# Reshaping a minibinder against an Lrp/AsnC family regulator

The target was an Lrp/AsnC family transcriptional regulator from Klebsiella michiganensis.

Target sequence: MDNRDRQILQALQADSSQSLQALAEQVGLTHNPCWRRVNRLEDAGIIRGYGARLDREKLGLEVVAFLQVKSAVQTPAWHREFMQKLQAEQAVTGIYRTAGKFDYLLQVMTPTMRHYDGVYRQLLMETAGVGQVVTWFVMEEVRPIGFVPLAS

Starting binder sequence: SRRDRIFEATRRFLKNPDEGEAKLKVLAIHRKDPDRTLVFDFTRKGDDIRVRIIGKNHIMRFAFNRSKVDDFLDKHLAYPFGDPFLDFFLIDN

Predicted structure:
């Protein structure tokens, strides 16, 4: 991956809706060289897809929270089942296994505190083996998660 | 009602512009399910507000500037204070 490829990735991460011609002009390439580089980046799996950037507040998703979860059960089978349950819940937008006092860090987005309470009860209170949960509610979102840093 | 008076006392506490550190604690006892009893722990230090809502095996945490108090009250606090099975008590002033 060279400096031109990095510039293409930076441009696409900022605005994935632009035409190939506009992208080529932005990075100082003609159409065909830009097209070949984009195809190579896709074929290599560096570009995994394209998507719209969404405004969660205009969509009514007013609650964002990060949950630290401690498991009372430390078997691989329990963790596999818990992770499957978390992946099935649309309100869970991030799932991370972590080191330290807690076993998981989750990101949750819901429309209201009532909806959050329902998600919490279903996933964590009603799941045998979940021990302690500490939830940090986001009061200001300065930079949304999803930015991939690109070298140089 | 006592719930309404305690909610209003909480609003006044959180909006108070005093620069010193102060604490307010509210106990919400659930009449039907003791596992749903909550402790609300409010700390104000100048413009910095910290809130913990402490339940069985769950702690909910908030940290924000006093300018966001109305948003916090409306979007985060009104729901638990609206639970008809909770009886509210002030523990600290």
């Amino acid at each position: 991956m060279d400096n031109r490829d990095r510039q293409i990735l930076q441009a696409l991460q900022a605005d994935s809706s632009q035409s190939l011609q506009a992208l080529a002009e932005q990075v100082g390439l003609t159409h065909n060289p830009c097209w070949r580089r984009v195809n190579r980046l896709e074929d290599a799996g560096i570009i995994r897809g394209y998507g719209a950037r969404l405004d969660r507040e205009k969509l009514g998703l007013e609650v964002v929270a990060f949950l630290q979860v401690k498991s009372a059960v430390q078997t691989p089978a329990w963790h596999r089942e818990f992770m499957q349950k978390l992946q099935a819940e649309q309100a869970v937008t991030g799932i991370y296994r972590t080191a330290g006092k807690f076993d998981y860090l989750l990101q949750v987005m819901t429309p209201t505190m009532r909806h959050y309470d329902g998600v919490y009860r279903q996933l964590l209170m009603e799941t045998a083996g979940v021990g302690q949960v500490v939830t940090w509610f986001v009061m200001e979102e300065v930079r949304p998660i999803g930015f991939v840093p690109l070298a140089s | 009602s006592r719930r309404d008076r305690i909610f209003e006392a909480t609003r006044r506490f959180l909006k108070n512009p005093d620069e010193g550190e102060a604490k307010l604690k509210v106990l919400a006892i659930h009449r039907k399910d003791p596992d749903r009893t909550l402790v609300f722990d409010f700390t104000r230090k100048g413009d910095d507000i910290r809130v913990r809502i402490i339940g069985k095996n769950h702690i909910m945490r908030f940290a924000f500037n006093r300018s966001k108090v109305d948003d916090f009250l409306d979007k985060h606090l009104a729901y638990p204070f609206g639970d008809p099975f909770l009886d509210f008590f002030l523990i600290d002033n």

All structures and outcomes described here were computed, and none was checked by experiment.

## Step 1: A63L+F64Y

Both replacements lay in the binder's fourth strand, where Ala63 grazed target Met139 and Phe64 rested against it. The pair was predicted to impair binding severely, so the starting design remained the incumbent. No reliable complex emerged. Added bulk may have crowded Met139, though either replacement could have been responsible.

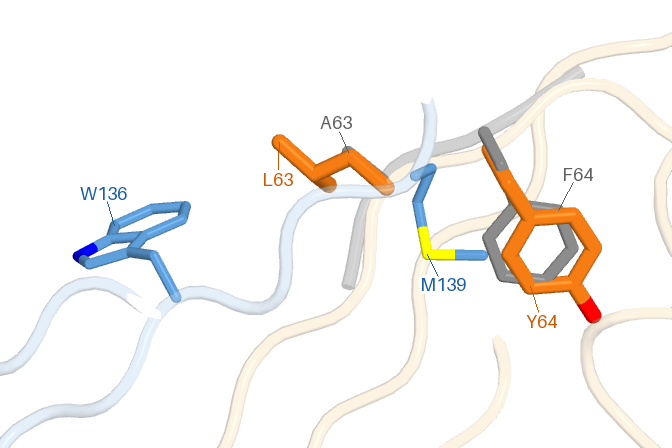
A63L+F64Y near target Trp136 and Met139, with old side chains in gray, new ones in orange and target residues in blue. The close-ups each come from a single predicted structure, whose polar contacts are dashed; the text counts only contacts that most of the models share.

## Step 2: N57D+K75E

Binder Asn57, in a loop, shared a backbone hydrogen bond with target Val133, while Lys75, in the binder's second helix, brushed target Glu62 and Met113. The variant was expected to be a much weaker binder and was dropped. Its placement was uncertain. Both replacements added negative charge, and a glutamate near Glu62 might have been repelled.

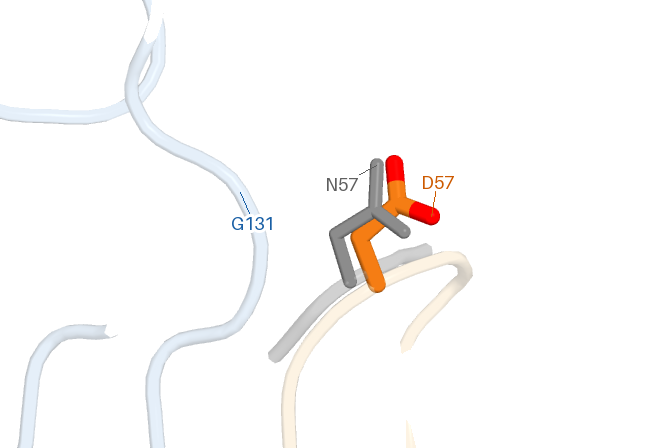
N57D near target Gly131, with the variant overlaid on the incumbent's pose.

## Step 3: F62V+K75Y

Phe62, in the binder's fourth strand, leaned on target Phe137, and binder Lys75 lay just within reach of target Glu62 and Met113. Replacing them was predicted to weaken binding greatly, and the incumbent stayed. No trustworthy contacts could be read. Valine may have been too short to stand in for an aromatic ring, while tyrosine removed a positive charge near Glu62.

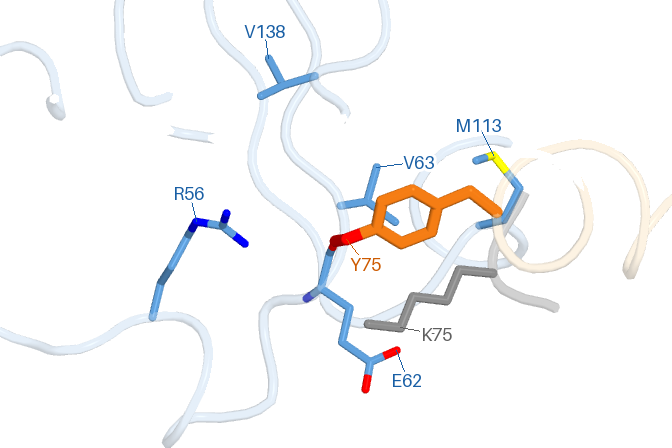
K75Y with target Arg56, Glu62, Val63, Met113 and Val138.

## Step 4: R61S+F64W

Binder Arg61 paired its backbone with target Thr135 and Phe137 and lay against Trp136; binder Phe64 touched target Met139. These replacements were expected to hurt badly and were discarded. The binder found no dependable position. Serine plausibly gave up the long side chain covering Trp136, and tryptophan may have been too large beside Met139.

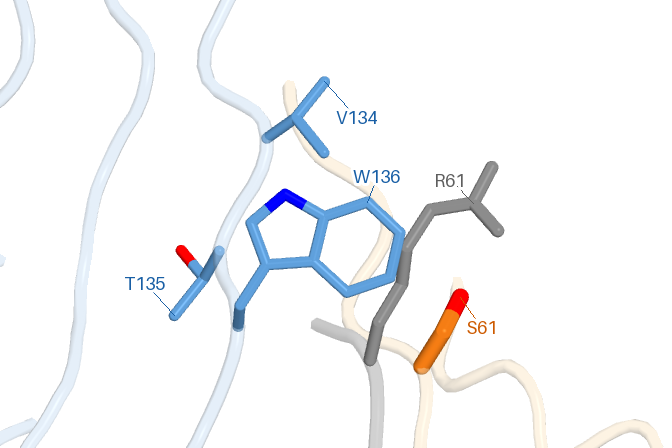
R61S beside target Val134, Thr135 and Trp136.

## Step 5: F64I+K75E

This step altered binder Phe64, which sat against target Met139, and binder Lys75, at the fringe of target Glu62 and Met113. A far weaker binder was expected, leaving the incumbent in place. The bound arrangement was unresolved. Isoleucine is hydrophobic but lacks phenylalanine's flat face; that loss, the charge reversal, or both could have mattered.

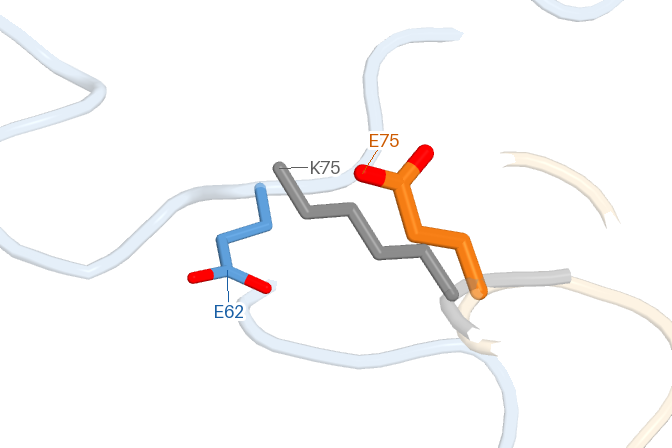
K75E near target Glu62, with the variant superimposed on the incumbent's pose.

## Step 6: R61A+F72M

Binder Arg61 covered target Trp136 while bonding to the neighbouring backbone, and Phe72, in the binder's second helix, met target Met139. The combination was predicted to impair binding sharply and was not kept. Without a credible complex, the reason was conjecture: alanine probably left Trp136 exposed, and flexible methionine may have supported Met139 less well than a rigid ring.

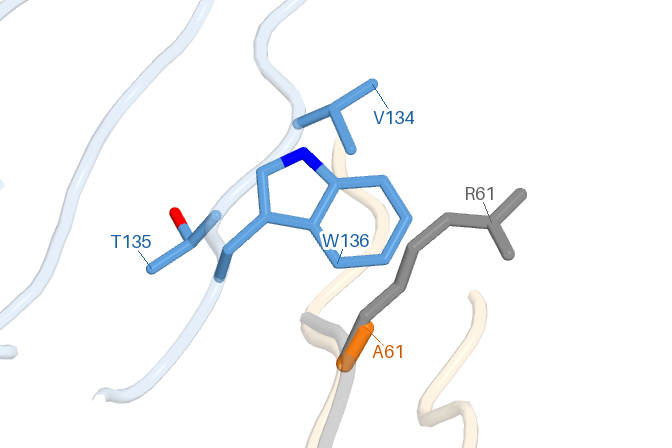
R61A alongside target Val134, Thr135 and Trp136.

## Step 7: M60Q+R61E

Neighbours on the binder's fourth strand, Met60 and Arg61 rested on target Phe137 and Trp136, respectively. Changing both was expected to hurt a great deal, so the starting design carried on. The prediction settled on no clear binding mode. Polar glutamine may have suited Phe137 poorly, and glutamate lacks the positive charge that lets arginine interact favorably with a tryptophan ring.

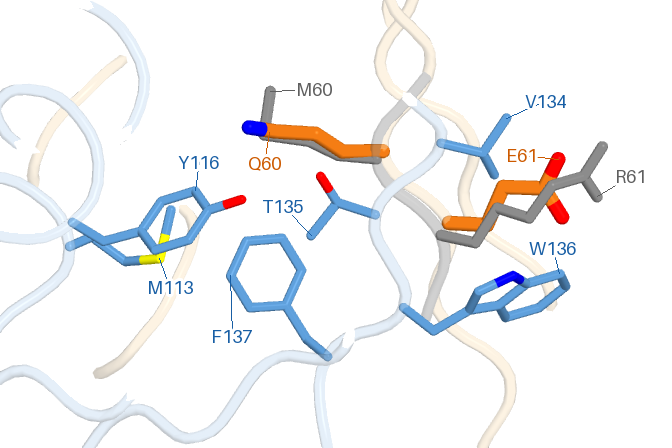
M60Q+R61E among target Met113, Tyr116, Val134, Thr135, Trp136 and Phe137.

## Step 8: M60H+H76W

Binder Met60 touched target Phe137, and His76, in the binder's second helix, nestled among target Met113, Phe137 and Met139. The pair was predicted to weaken binding and was set aside.

Trp76 kept the same partners. His60 contacted target Tyr120, Thr135 and Phe137 and hydrogen-bonded to Thr135. Meanwhile binder His58 lost its hold on Thr135 and bonded to Tyr120 instead. The histidines may have competed for Thr135, although a cost from the bulky tryptophan could not be excluded.

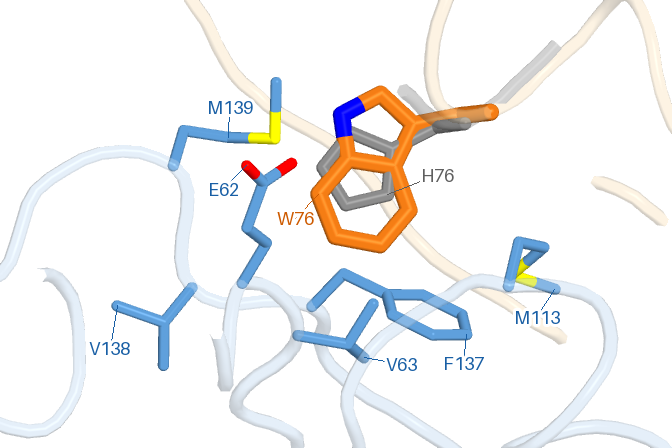
H76W with target Glu62, Val63, Met113, Phe137, Val138 and Met139.

## Step 9: T43I+H76Y

Thr43, in the binder's second strand, had no lasting contact with the target, whereas binder His76 adjoined target Met113, Phe137 and Met139. Together the replacements were predicted to improve binding, and the variant became the incumbent.

Ile43 likewise made no steady contact. Tyr76 retained Phe137 and Met139 and reached target Val63 in place of Met113, while binder Phe62 gained contact with Met139. Tyrosine probably filled this hydrophobic patch better than histidine, but isoleucine could also have contributed by steadying its strand.

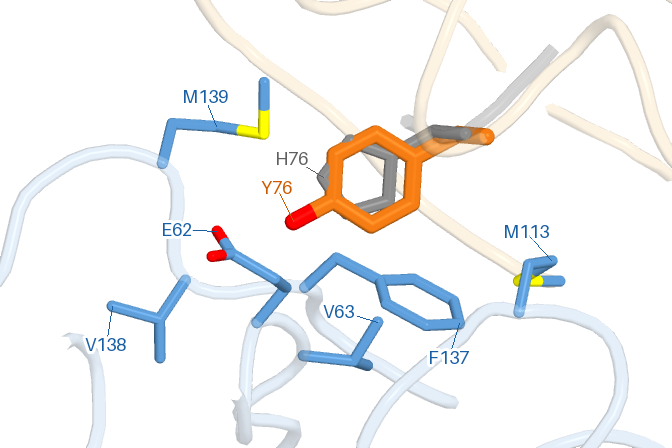
H76Y with target Glu62, Val63, Met113, Phe137, Val138 and Met139.

## Step 10: I59Y+F72Y

Ile59, in the binder's fourth strand, made backbone hydrogen bonds with target Val133 and Thr135, and binder Phe72 pressed against target Met139. With tyrosine at both positions, the design was expected to be a much weaker binder than the incumbent and was rejected. It could not be placed reliably. Losing a beta-branched residue, a shape that favors strands, may have loosened the pairing, or the hydroxyl at position 72 may have been awkward to bury.

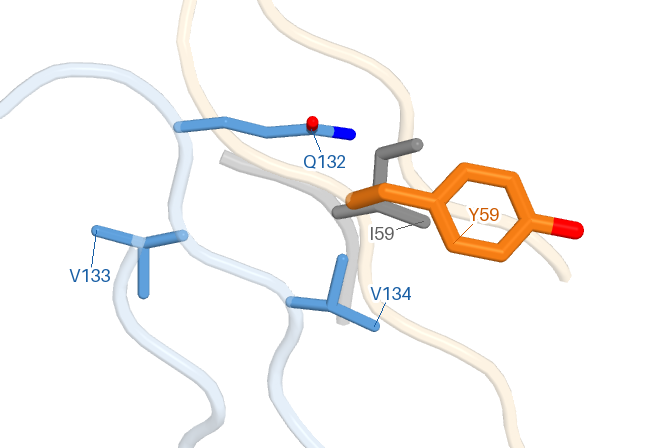
I59Y beside target Gln132, Val133 and Val134.

## Step 11: I59T+P80F

Binder Ile59 paired through its backbone with target Val133 and Thr135; Pro80, in the binder's second helix, had no consistent target partner. This combination was predicted to strengthen binding, and both replacements joined the incumbent.

Thr59, also beta-branched, preserved the backbone bonds. Phe80 settled against target Met113, as did binder Tyr76, and binder Lys75 came to rest on target Glu62, though binder Phe62 lost touch with target Met139. Better coverage of Met113 was a likely reason, and removing proline may have eased the helix, but neither replacement was tested alone.

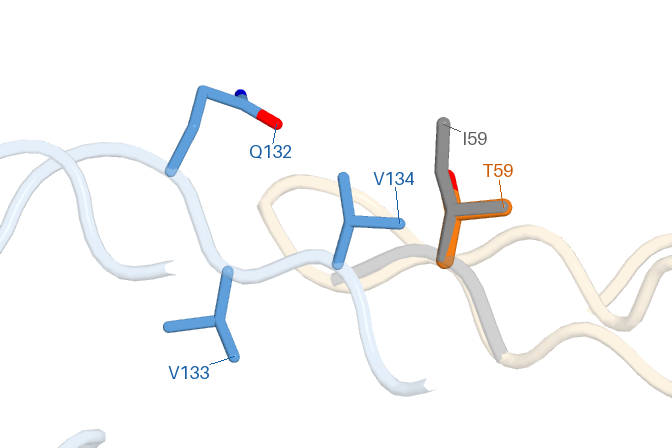
I59T beside target Gln132, Val133 and Val134.

## Step 12: H58F+K75E

His58, in the binder's fourth strand, hydrogen-bonded to target Tyr116 and Thr135 and lay against Tyr116, Tyr120 and Val133. Binder Lys75 formed a salt bridge with target Glu62. Replacing them was expected to hurt, and the incumbent held.

Phe58 kept only Tyr120 and Val133. Glu75 turned to target Val63 and Thr112 and bonded to the backbone of Met113, a residue that binder Met60 now also touched. These gains apparently did not repay the lost histidine hydrogen bonds and salt bridge.

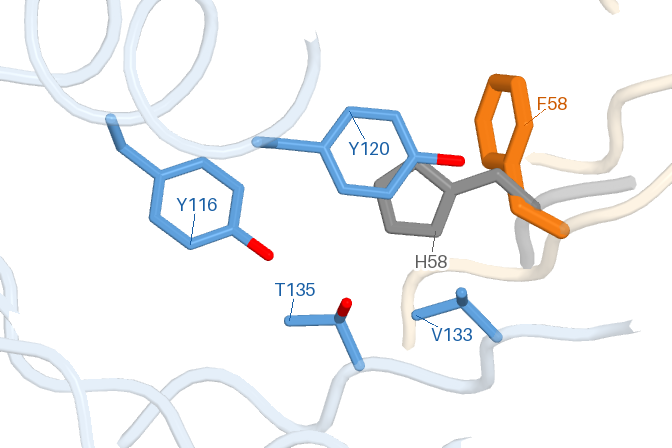
H58F among target Tyr116, Tyr120, Val133 and Thr135.

## Step 13: T59K+F72R

Binder Thr59 maintained the backbone pairing with target Val133 and Thr135, and binder Phe72 bordered target Met139. Introducing positive charges at both sites was predicted to impair binding drastically, so neither was adopted. No convincing complex was obtained. Arginine was probably a poor partner for hydrophobic Met139, and lysine, like tyrosine earlier, lacked beta branching at position 59.

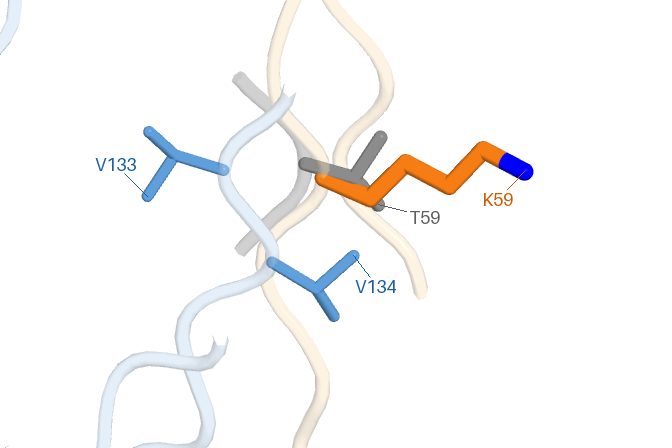
T59K next to target Val133 and Val134.

## Step 14: M60L+Y76Q

Binder Met60 contacted target Phe137, while binder Tyr76 spanned target Val63, Met113, Phe137 and Met139. The replacements were predicted to weaken binding greatly and were abandoned.

Leu60 still met Phe137 and added target Thr135, but Gln76 only skimmed Met113 and Met139, and binder Lys75 no longer lay against target Glu62. Removing the aromatic ring from the hydrophobic patch seemed the likelier cause, although leucine's share was not isolated.

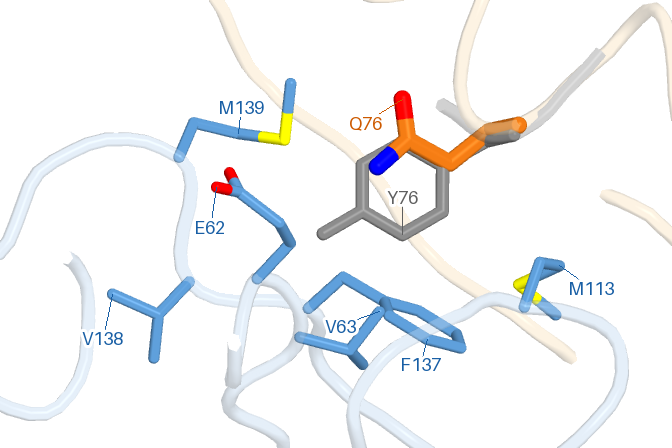
Y76Q with target Glu62, Val63, Met113, Phe137, Val138 and Met139.

## Step 15: M60V+R61Y

In the incumbent, Met60 faced target Phe137, and Arg61 covered target Trp136 while pairing with the backbone on either side. The variant was expected to be a weaker binder and went no further.

Val60 and Tyr61 preserved those contacts, Tyr61 added target Val134, and binder Phe62 regained target Met139. Binder His58, however, left target Tyr116 and hydrogen-bonded to Tyr120. That shift or the loss of arginine's charge may have outweighed the extra packing; the contacts gave no firm explanation.

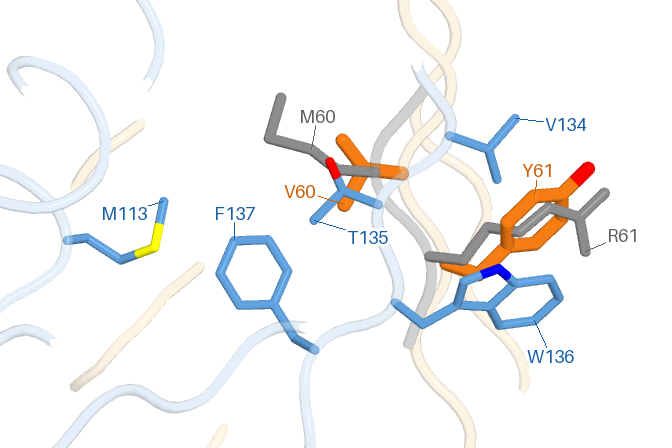
M60V+R61Y near target Met113, Val134, Thr135, Trp136 and Phe137.

## Step 16: A9E+K23F

Neither Ala9, in the binder's first helix, nor Lys23, in its first strand, touched the target consistently. The pair was predicted to leave binding about the same, and the incumbent was retained. The new residues also stayed off the interface, which probably explained the indifference. Elsewhere, binder Arg61 gained contact with target Val134 and binder His58 lost target Tyr116, suggesting that this loss alone need not be costly.

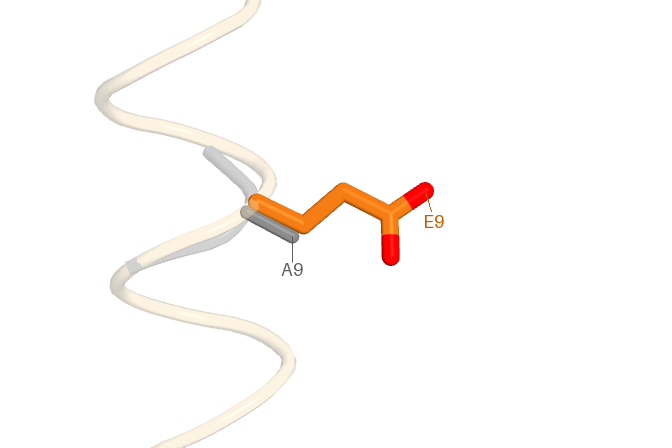
A9E, with no target residue near enough to be drawn.

## The resulting design

The best design overall came from step 11 and carried T43I+I59T+H76Y+P80F. It was expected to be a much stronger binder than the starting design, and its interface was modelled with confidence.

Final binder sequence: SRRDRIFEATRRFLKNPDEGEAKLKVLAIHRKDPDRTLVFDFIRKGDDIRVRIIGKNHTMRFAFNRSKVDDFLDKYLAYFFGDPFLDFFLIDN

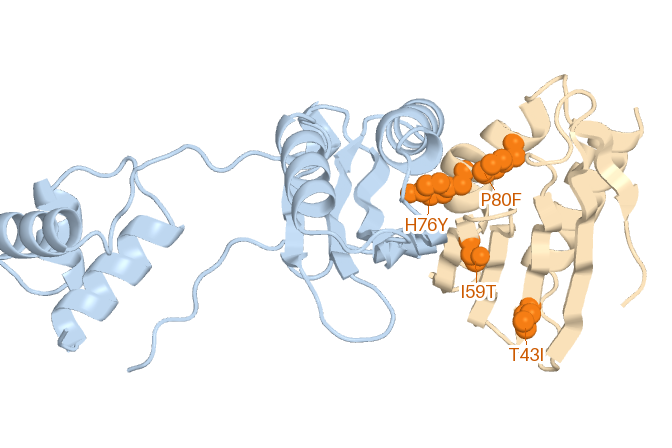
The whole final complex, with the target in pale blue, the binder in pale orange and side chains that differ from the start as orange spheres.

## What this target wants from a binder

The predictions favored a binder whose residues 57, 59 and 61 paired with the target backbone at Val133, Thr135 and Phe137. Along that stretch they preferred hydrogen-bonding histidine at 58, a beta-branched residue at 59, methionine at 60 and arginine at 61 over target Trp136. Binder Phe62 supplied an aromatic face for target Phe137, as binder Phe64 and Phe72 did for target Met139.

On the binder's second helix, the favored arrangement put tyrosine at 76 across the hydrophobic patch, phenylalanine at 80 on target Met113 and lysine at 75 beside target Glu62. Binder Tyr79, never varied, contacted target Met113 and Arg114 and hydrogen-bonded to Asp117.

The predictions disfavored variants with acidic residues at binder positions 57, 61 or 75, small residues at 61, glutamine or tryptophan at 76, or any of the tested substitutes for Met60, Phe62, Phe64 and Phe72. Because every step combined two replacements, these preferences for individual positions remained inferences.